# Designing a helical minibinder against VapD

The starting design is an 84-residue minibinder that lays two helices across a largely helical face of virulence-associated protein VapD, from Bacillota. All the structures and outcomes here are computed rather than measured, with each variant judged at its predicted interface.

Target sequence: MARKEAKHLKALYFDLRVNDLKKYFSASNPNGAYTKIRDYLVKRNFSHEQYSGYHSRYKTTDLEIFDLVREMSRELPWLALCLNHFEVTNIGANHDLMMLFEEPVLEPDIL

Starting design: PPLPSTPEAAAQEVRDQDEELRSLARMAEIAGEMLGIAMEAIAAHGGQVPPERVRNIIRMFARVFQNMARQTEAVRRRKAAVLQ

The two are predicted to dock like this:
Amino acid sequence: MARKEAKHLKALYFDLRVNDLKKYFSASNPNGAYTKIRDYLVKRNFSHEQYSGYHSRYKTTDLEIFDLVREMSRELPWLALCLNHFEVTNIGANHDLMMLFEEPVLEPDIL
Amino acid sequence: PPLPSTPEAAAQEVRDQDEELRSLARMAEIAGEMLGIAMEAIAAHGGQVPPERVRNIIRMFARVFQNMARQTEAVRRRKAAVLQ
Repeated sequence: MARKEAKHLKALYFDLRVNDLKKYFSASNPNGAYTKIRDYLVKRNFSHEQYSGYHSRYKTTDLEIFDLVREMSRELPWLALCLNHFEVTNIGANHDLMMLFEEPVLEPDIL
Repeated sequence: PPLPSTPEAAAQEVRDQDEELRSLARMAEIAGEMLGIAMEAIAAHGGQVPPERVRNIIRMFARVFQNMARQTEAVRRRKAAVLQ
């Protein structure tokens, strides 16, 4: 199989400055910016995770993410002025570690 | 990953690496376009964007280009190893 554009689930992380949002997005409702970003990404098959993170629900490439973010920058022209941090990364395998913290239930007929 | 063991495997790896290099070049073009969009947004505010904010925006893009340069060099090194 060709590895031309290795596909992974992707995570996007954003950090916005509220004072910039007040200046460049909305003085009265700066937090509405997060709704705009969420609406854009959810429509494009991302899920909102904890804090400021979004995960793609599909495997894709960094190139496709760059293209998506470029389009987002055009639709949300205030975004570039308010970003303090932006990154994309691959999501590895998730492991539920709770099983490591649960004690096995010992059957009475084996004790 | 291990080096390819046959001439056909080597040729396929080189083709994959060349495509990876083309993708990195395309991402650099896109990052440049996004920087242009950011500069237009700054200009639209008539110089009212504080210099610190402008520096931070530029720093974000500099990090993107630096990461891409590192990835490009890594692919070039792997390709050189395959071609030996």

Binder helix 1 starts beside the target's N-terminal tail, then runs M27, I30, M34 and I37 along the target helix spanning D62 to R74. Farther on, binder A41 meets target L81, while H45 and loop residue V49 rest on target Y24. Helix 2 returns with R53 pairing with target D20, I57 against target L81, and V64 on target F66. Each variant is compared with the parent sequence, the best design up to that point, and every edit is on the binder.

## 1. E20->F and M34->T

With E20->F and M34->T, both in helix 1, predicted binding is improved. E20 only grazes target R3 and K4, whereas F20 lies against target E5. The shorter T34 gives up methionine's packing on target V69 and R70, and binder E33 loses its salt bridge to target R74. The new tail contact may outweigh these losses, though neither edit is tested alone. Both are carried forward.

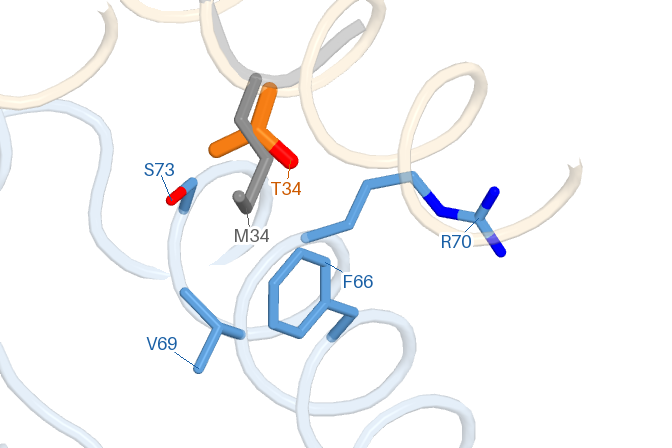
M34->T beside target F66, V69, R70 and S73, with the old side chain gray, the new one orange and target residues blue. Dashes in these pictures mark polar contacts in a single prediction; the discussion ignores those that don't recur across predictions.

## 2. E19->K and I57->W

The variant with E19->K in helix 1 and I57->W in helix 2 ranks far lower. It cannot be placed reliably, so only the old contacts offer clues. Lysine would put a positive charge where E19 meets target K4, and tryptophan may be too large for the isoleucine's place against target L81.

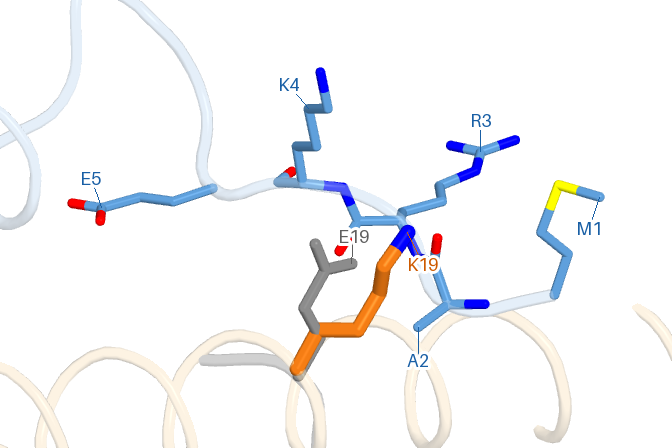
E19->K laid onto the parent's pose, beside target residues M1 through E5.

## 3. R53->Y

On its own, R53->Y in helix 2 greatly reduces predicted binding. The arginine forms a salt bridge with target D20, despite the nearby positive charge of target R17. With tyrosine, no dependable pose emerges, which suggests that the bridge is worth more than any relief from repulsion.

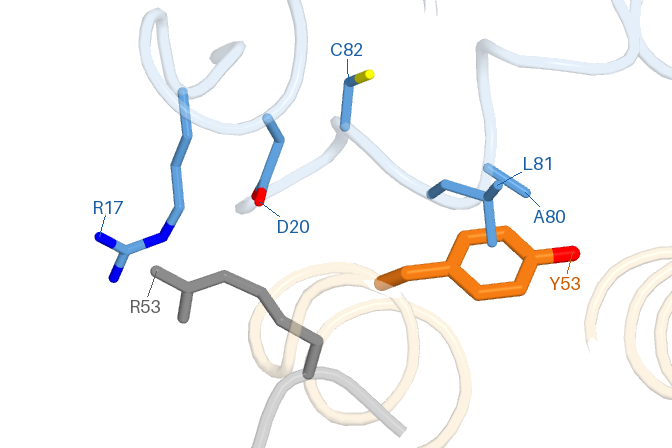
R53->Y overlaid on the parent's pose, with target R17, D20 and A80 to C82.

## 4. R26->F and R63->Y

Combining R26->F with R63->Y is expected to give a far weaker binder. R26, in helix 1, leans on target L63 close to the like charge of target R70, while R63 in helix 2 has no consistent partner. The variant's placement is uncertain, and the old contacts do not reveal which aromatic ring is the problem.

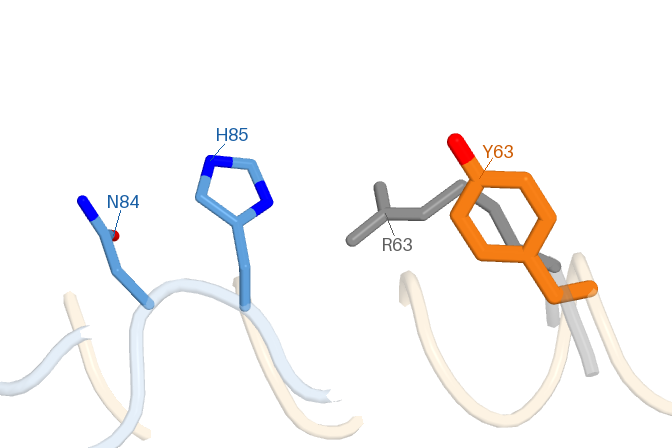
R63->Y on the parent's pose, near target N84 and H85.

## 5. V49->A and R63->H

The pair V49->A and R63->H ranks far worse, with no convincing docked arrangement. Trimming the loop valine probably removes its hydrophobic contact with target Y24. However, both variants that replace binder R63 fare badly, so that position cannot be dismissed merely because it lacks a steady contact.

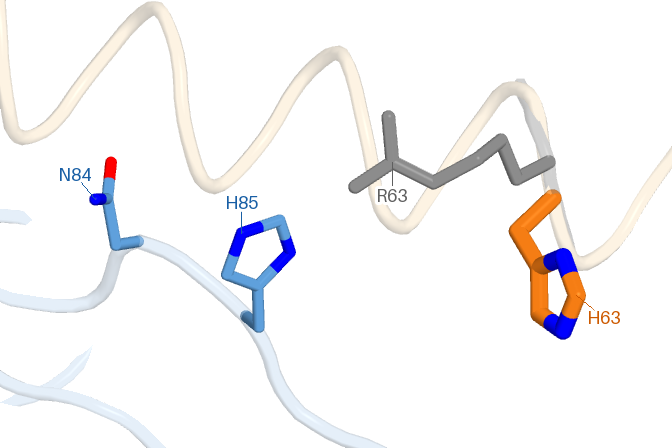
R63->H superposed on the parent's pose, near target N84 and H85.

## 6. I57->T

With I57->T alone, predicted binding is sharply reduced. Isoleucine on helix 2 sits against target L81, and the threonine variant finds no clear pose. Threonine is also beta-branched, but shorter and polar, so this contact seems to need the fuller hydrocarbon surface.

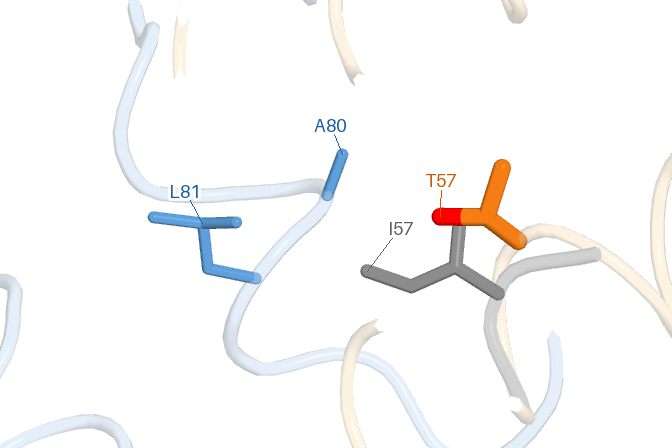
I57->T laid onto the parent's pose, next to target A80 and L81.

## 7. R22->I and R53->W

Together, R22->I and R53->W rank far lower. R22 in helix 1 has no regular target contact, whereas R53 pairs with target D20, which neutral tryptophan cannot do by charge. The complex is not modelled with confidence, but the lost bridge is the likelier cause, given variant 3.

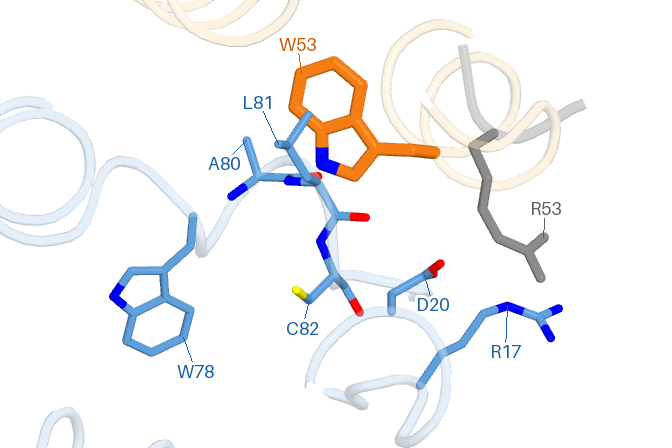
R53->W on the parent's pose, among target R17, D20, W78 and L81.

## 8. Q71->R

The single edit Q71->R is expected to make a stronger binder. The glutamine, late in helix 2, has no lasting partner, but the longer, positive arginine forms a salt bridge with target D62. The pose shifts, and binder Q48 gains a backbone hydrogen bond to target K23. A charge pair at the edge of the hydrophobic contacts plausibly explains the gain, and R71 joins the parent sequence.

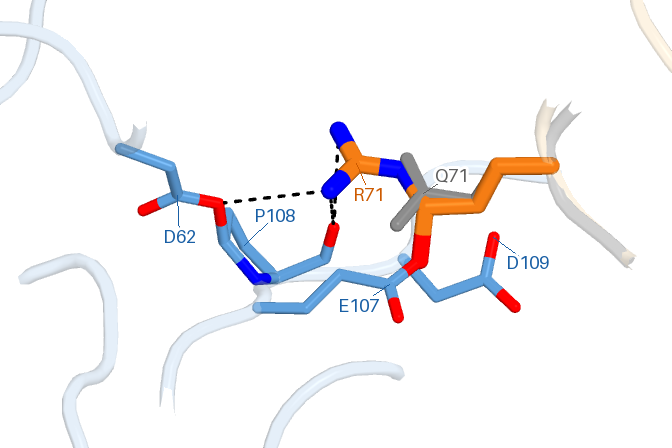
Q71->R with the old binder laid onto the new pose, near target D62 and E107 to D109.

## 9. I37->W and R53->M

For I37->W with R53->M, predicted binding is greatly reduced, and the pose is unresolved. In the parent sequence, I37 lies on target S73 and R74, while R53 bridges to target D20 and hydrogen-bonds to the backbone of target A80, L81 and L83. Methionine keeps much of arginine's length but cannot reproduce those polar interactions. The bulky tryptophan may add a cost of its own.

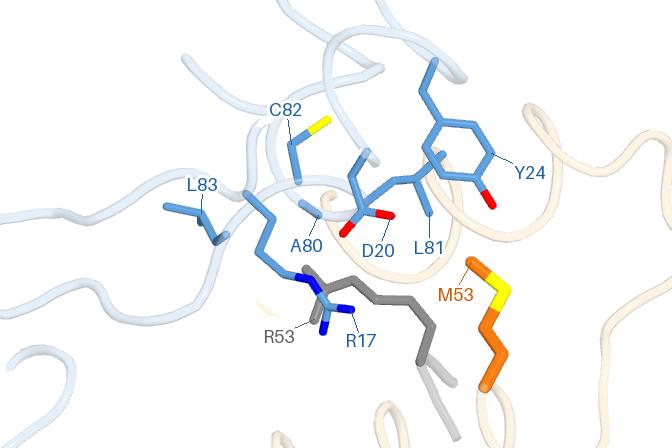
R53->M overlaid on the parent's pose, with target R17, D20, Y24 and A80 to L83.

## 10. M27->V and I37->W

A variant carrying M27->V and I37->W, both in helix 1, ranks far worse. Flexible M27 spans target D62, L63 and F66, a reach that valine probably cannot match, and tryptophan may crowd target S73 and R74. Without a trustworthy pose or separate tests, either edit could be responsible.

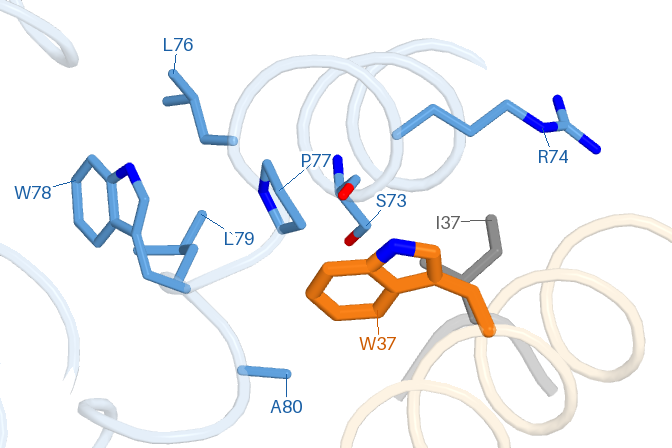
I37->W on the parent's pose, beside target S73, R74 and L76 to A80.

## 11. D16->S and F20->L

After D16->S and F20->L, predicted binding is essentially unchanged. Early in helix 1, S16 trades aspartate's contact with target K4 for target A2 and R3, including a hydrogen bond to the R3 backbone. L20 still meets target E5, and binder Q12 picks up target M1. The tail seems to accept more than one arrangement, and the parent sequence stays as it is.

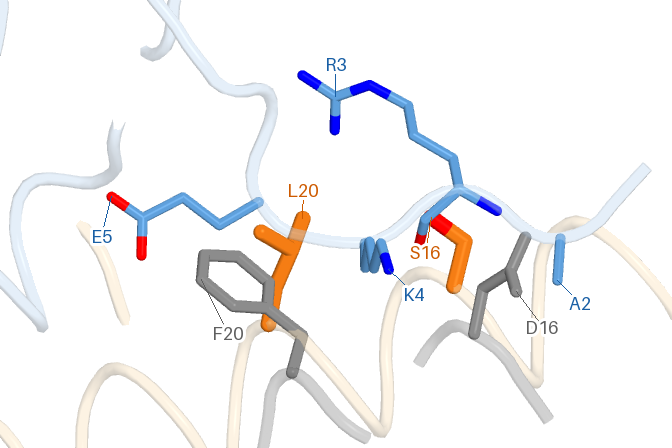
F20->L and D16->S alongside target A2, R3, K4 and E5.

## 12. A31->E

With A31->E, the design ranks about the same. In the middle of helix 1, both alanine and glutamate touch target F66. Glutamate's methylene groups may preserve the contact while its charge points away, but it gains no salt bridge and is not kept.

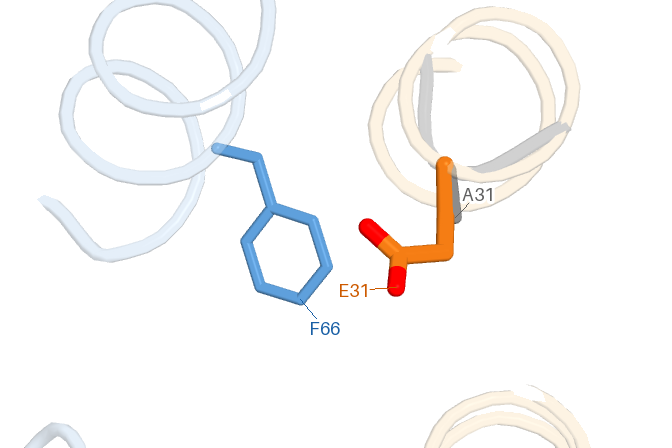
A31->E next to target F66.

## 13. I42->V and M68->L

The variant with I42->V and M68->L ranks higher. Position 42 in helix 1 only brushes target L81 before and after, and position 68 in helix 2 stays on target F66. Elsewhere, binder E13 gains a contact with target R3. The less flexible leucine may fit the aromatic ring better, but the contacts do not settle the cause. Both edits enter the parent sequence.

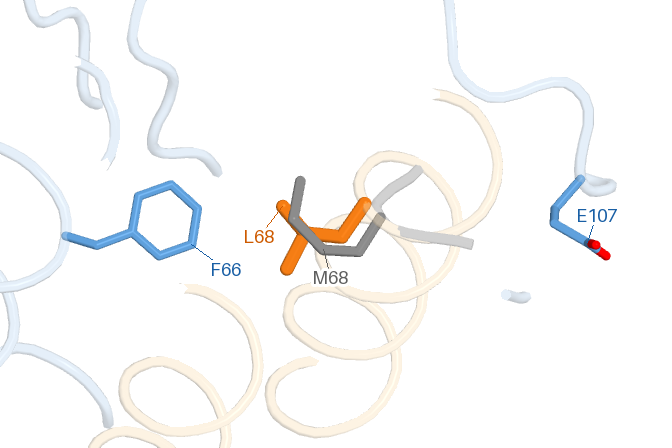
M68->L near target F66 and E107.

## 14. A41->Y

By itself, A41->Y is expected to give a much weaker binder. Alanine, late in helix 1, touches target L81; tyrosine also reaches target Y24, P77 and W78 and hydrogen-bonds to the Y24 backbone. The pose shifts, adding salt bridges to target K4, D67 and R74, but binder E13 and F20 lose their packing on the target's tail. The ring may be levering the binder out of a better overall fit, despite all those new contacts.

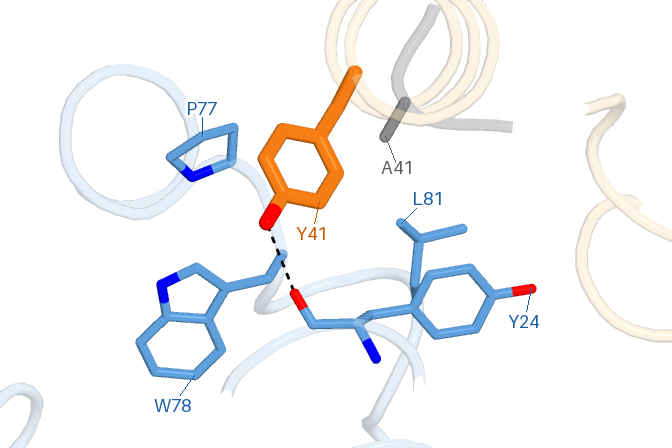
A41->Y among target Y24, P77, W78 and L81.

## 15. V49->I and V64->L

Predicted binding is reduced by V49->I together with V64->L. In the loop, I49 keeps target Y24 and adds target L81; on helix 2, L64 keeps target F66 and adds target I110. Meanwhile, binder A31 comes off target F66 and binder M60 off target L83, so the extra bulk appears to come at the expense of existing packing.

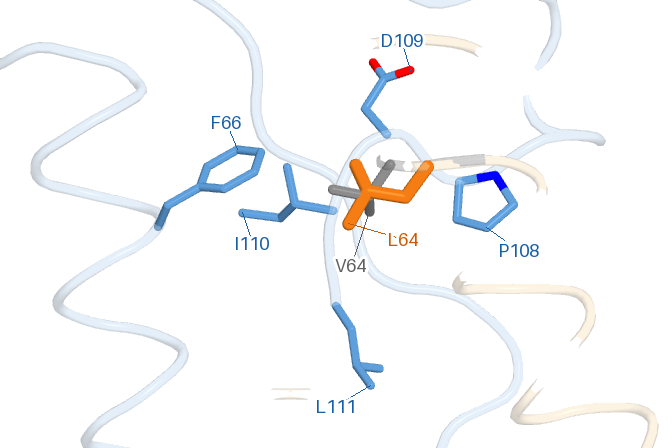
V64->L with target F66 and P108 to L111.

## 16. P1->N and P50->S

The edits P1->N and P50->S leave predicted binding about level. The binder's first residue exchanges packing on target R3 for a glancing contact with target M1, and loop position 50 remains marginal near target Y24. Binder I57 also loses its packing on target L81, with little apparent cost here. Neither proline looks essential, but the edits are not retained.

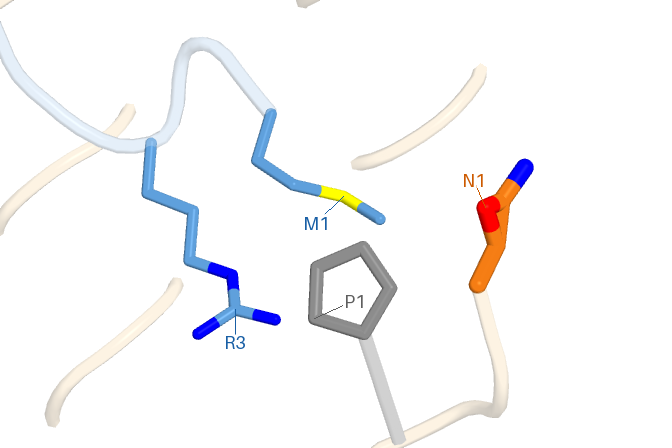
P1->N near target M1 and R3.

## 17. D16->E and M27->Y

With D16->E and M27->Y in helix 1, the design ranks far lower. Y27 keeps methionine's partners, target D62, L63 and F66, and adds hydrogen bonds to target E5 and the L63 backbone. E16 leaves target K4 and only skims target A2. As in variant 14, the pose shifts and binder E13 and F20 lose their tail contacts, which may be what costs so much.

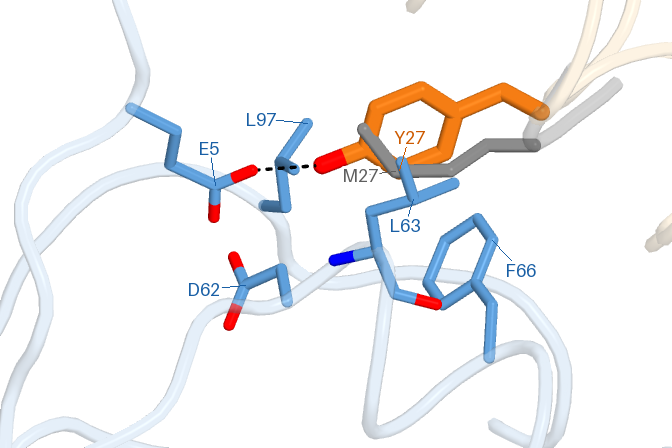
M27->Y surrounded by target E5, D62, L63, F66 and L97.

## 18. I37->Q and A41->F

Pairing I37->Q with A41->F is expected to yield a weaker binder. Q37 stays against target R74 and hydrogen-bonds to its backbone, but leaves target S73. F41 extends from target L81 to P77 and W78. Binder V49 gains target L81, while binder A31 loses target F66. A ring at 41 may again disturb the seating of helix 1, although the glutamine could share the blame.

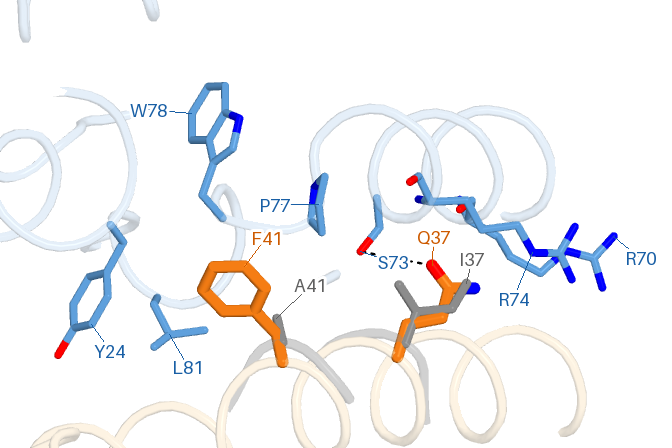
I37->Q and A41->F beside target S73, R74, P77, W78 and L81.

## 19. A41->L and R53->L

The combination of A41->L and R53->L ranks far worse and yields no reliable complex. Leucine at 53 can neither pair with target D20 nor donate side-chain hydrogen bonds to the backbone of target L81 and L83. At 41, it may crowd alanine's contact with target L81.

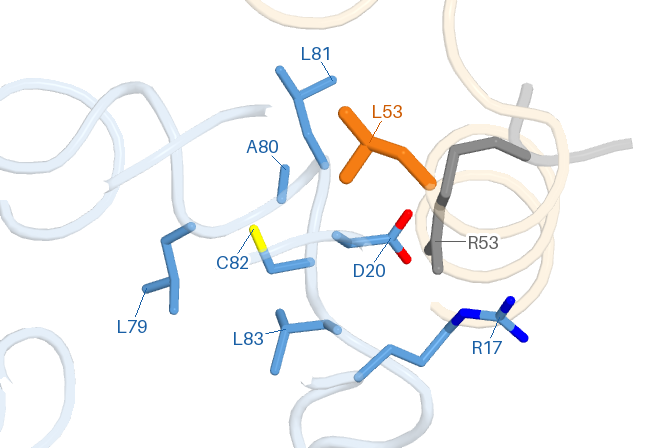
R53->L laid onto the parent's pose, with target R17, D20 and L79 to L83.

## The final design

The best design is variant 13, which carries E20->F, M34->T, I42->V, M68->L and Q71->R. It ranks far higher than the start, and its interface is predicted with confidence.

Final sequence: PPLPSTPEAAAQEVRDQDEFLRSLARMAEIAGETLGIAMEAVAAHGGQVPPERVRNIIRMFARVFQNLARRTEAVRRRKAAVLQ

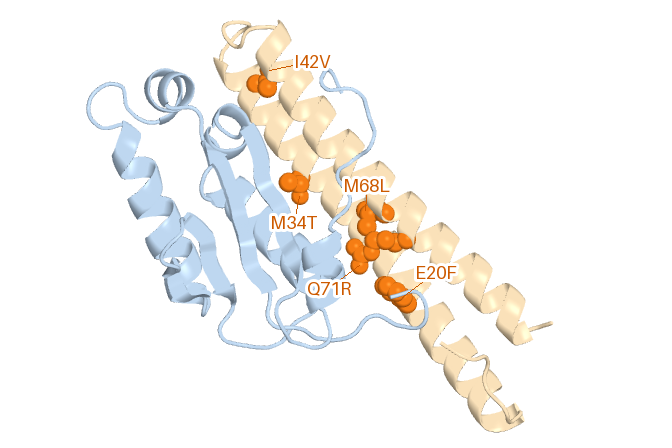
The whole final complex, with the target pale blue, the binder pale orange and side chains that differ from the start as orange spheres.

## What VapD wants from a binder

The predictions most consistently favor arginine at binder position 53, where one side chain pairs with target D20 and hydrogen-bonds to the backbone around target L81. Every aromatic or aliphatic replacement tried ranks far lower, though only tyrosine is tested alone. A second arginine at 71, facing target D62, is the one improvement traced to a single edit.

Between these charge pairs, the models favor hydrophobic side chains of moderate size. Binder M27, I30, V64 and L68 surround target F66, and binder I37 covers target S73 and R74. A small A41 and an aliphatic I57 meet target L81, with binder V49 on target Y24. Near the target's tail there is more latitude: F20 serves, as does leucine when accompanied by S16.

The predictions argue against threonine at 57 and aromatic rings at 41. Less certainly, because the edits come in pairs, they also disfavor replacing M27, I37 or R63, or resizing V49 and V64. Added bulk deserves particular caution, since several variants gain local contacts, lose packing elsewhere and rank lower overall.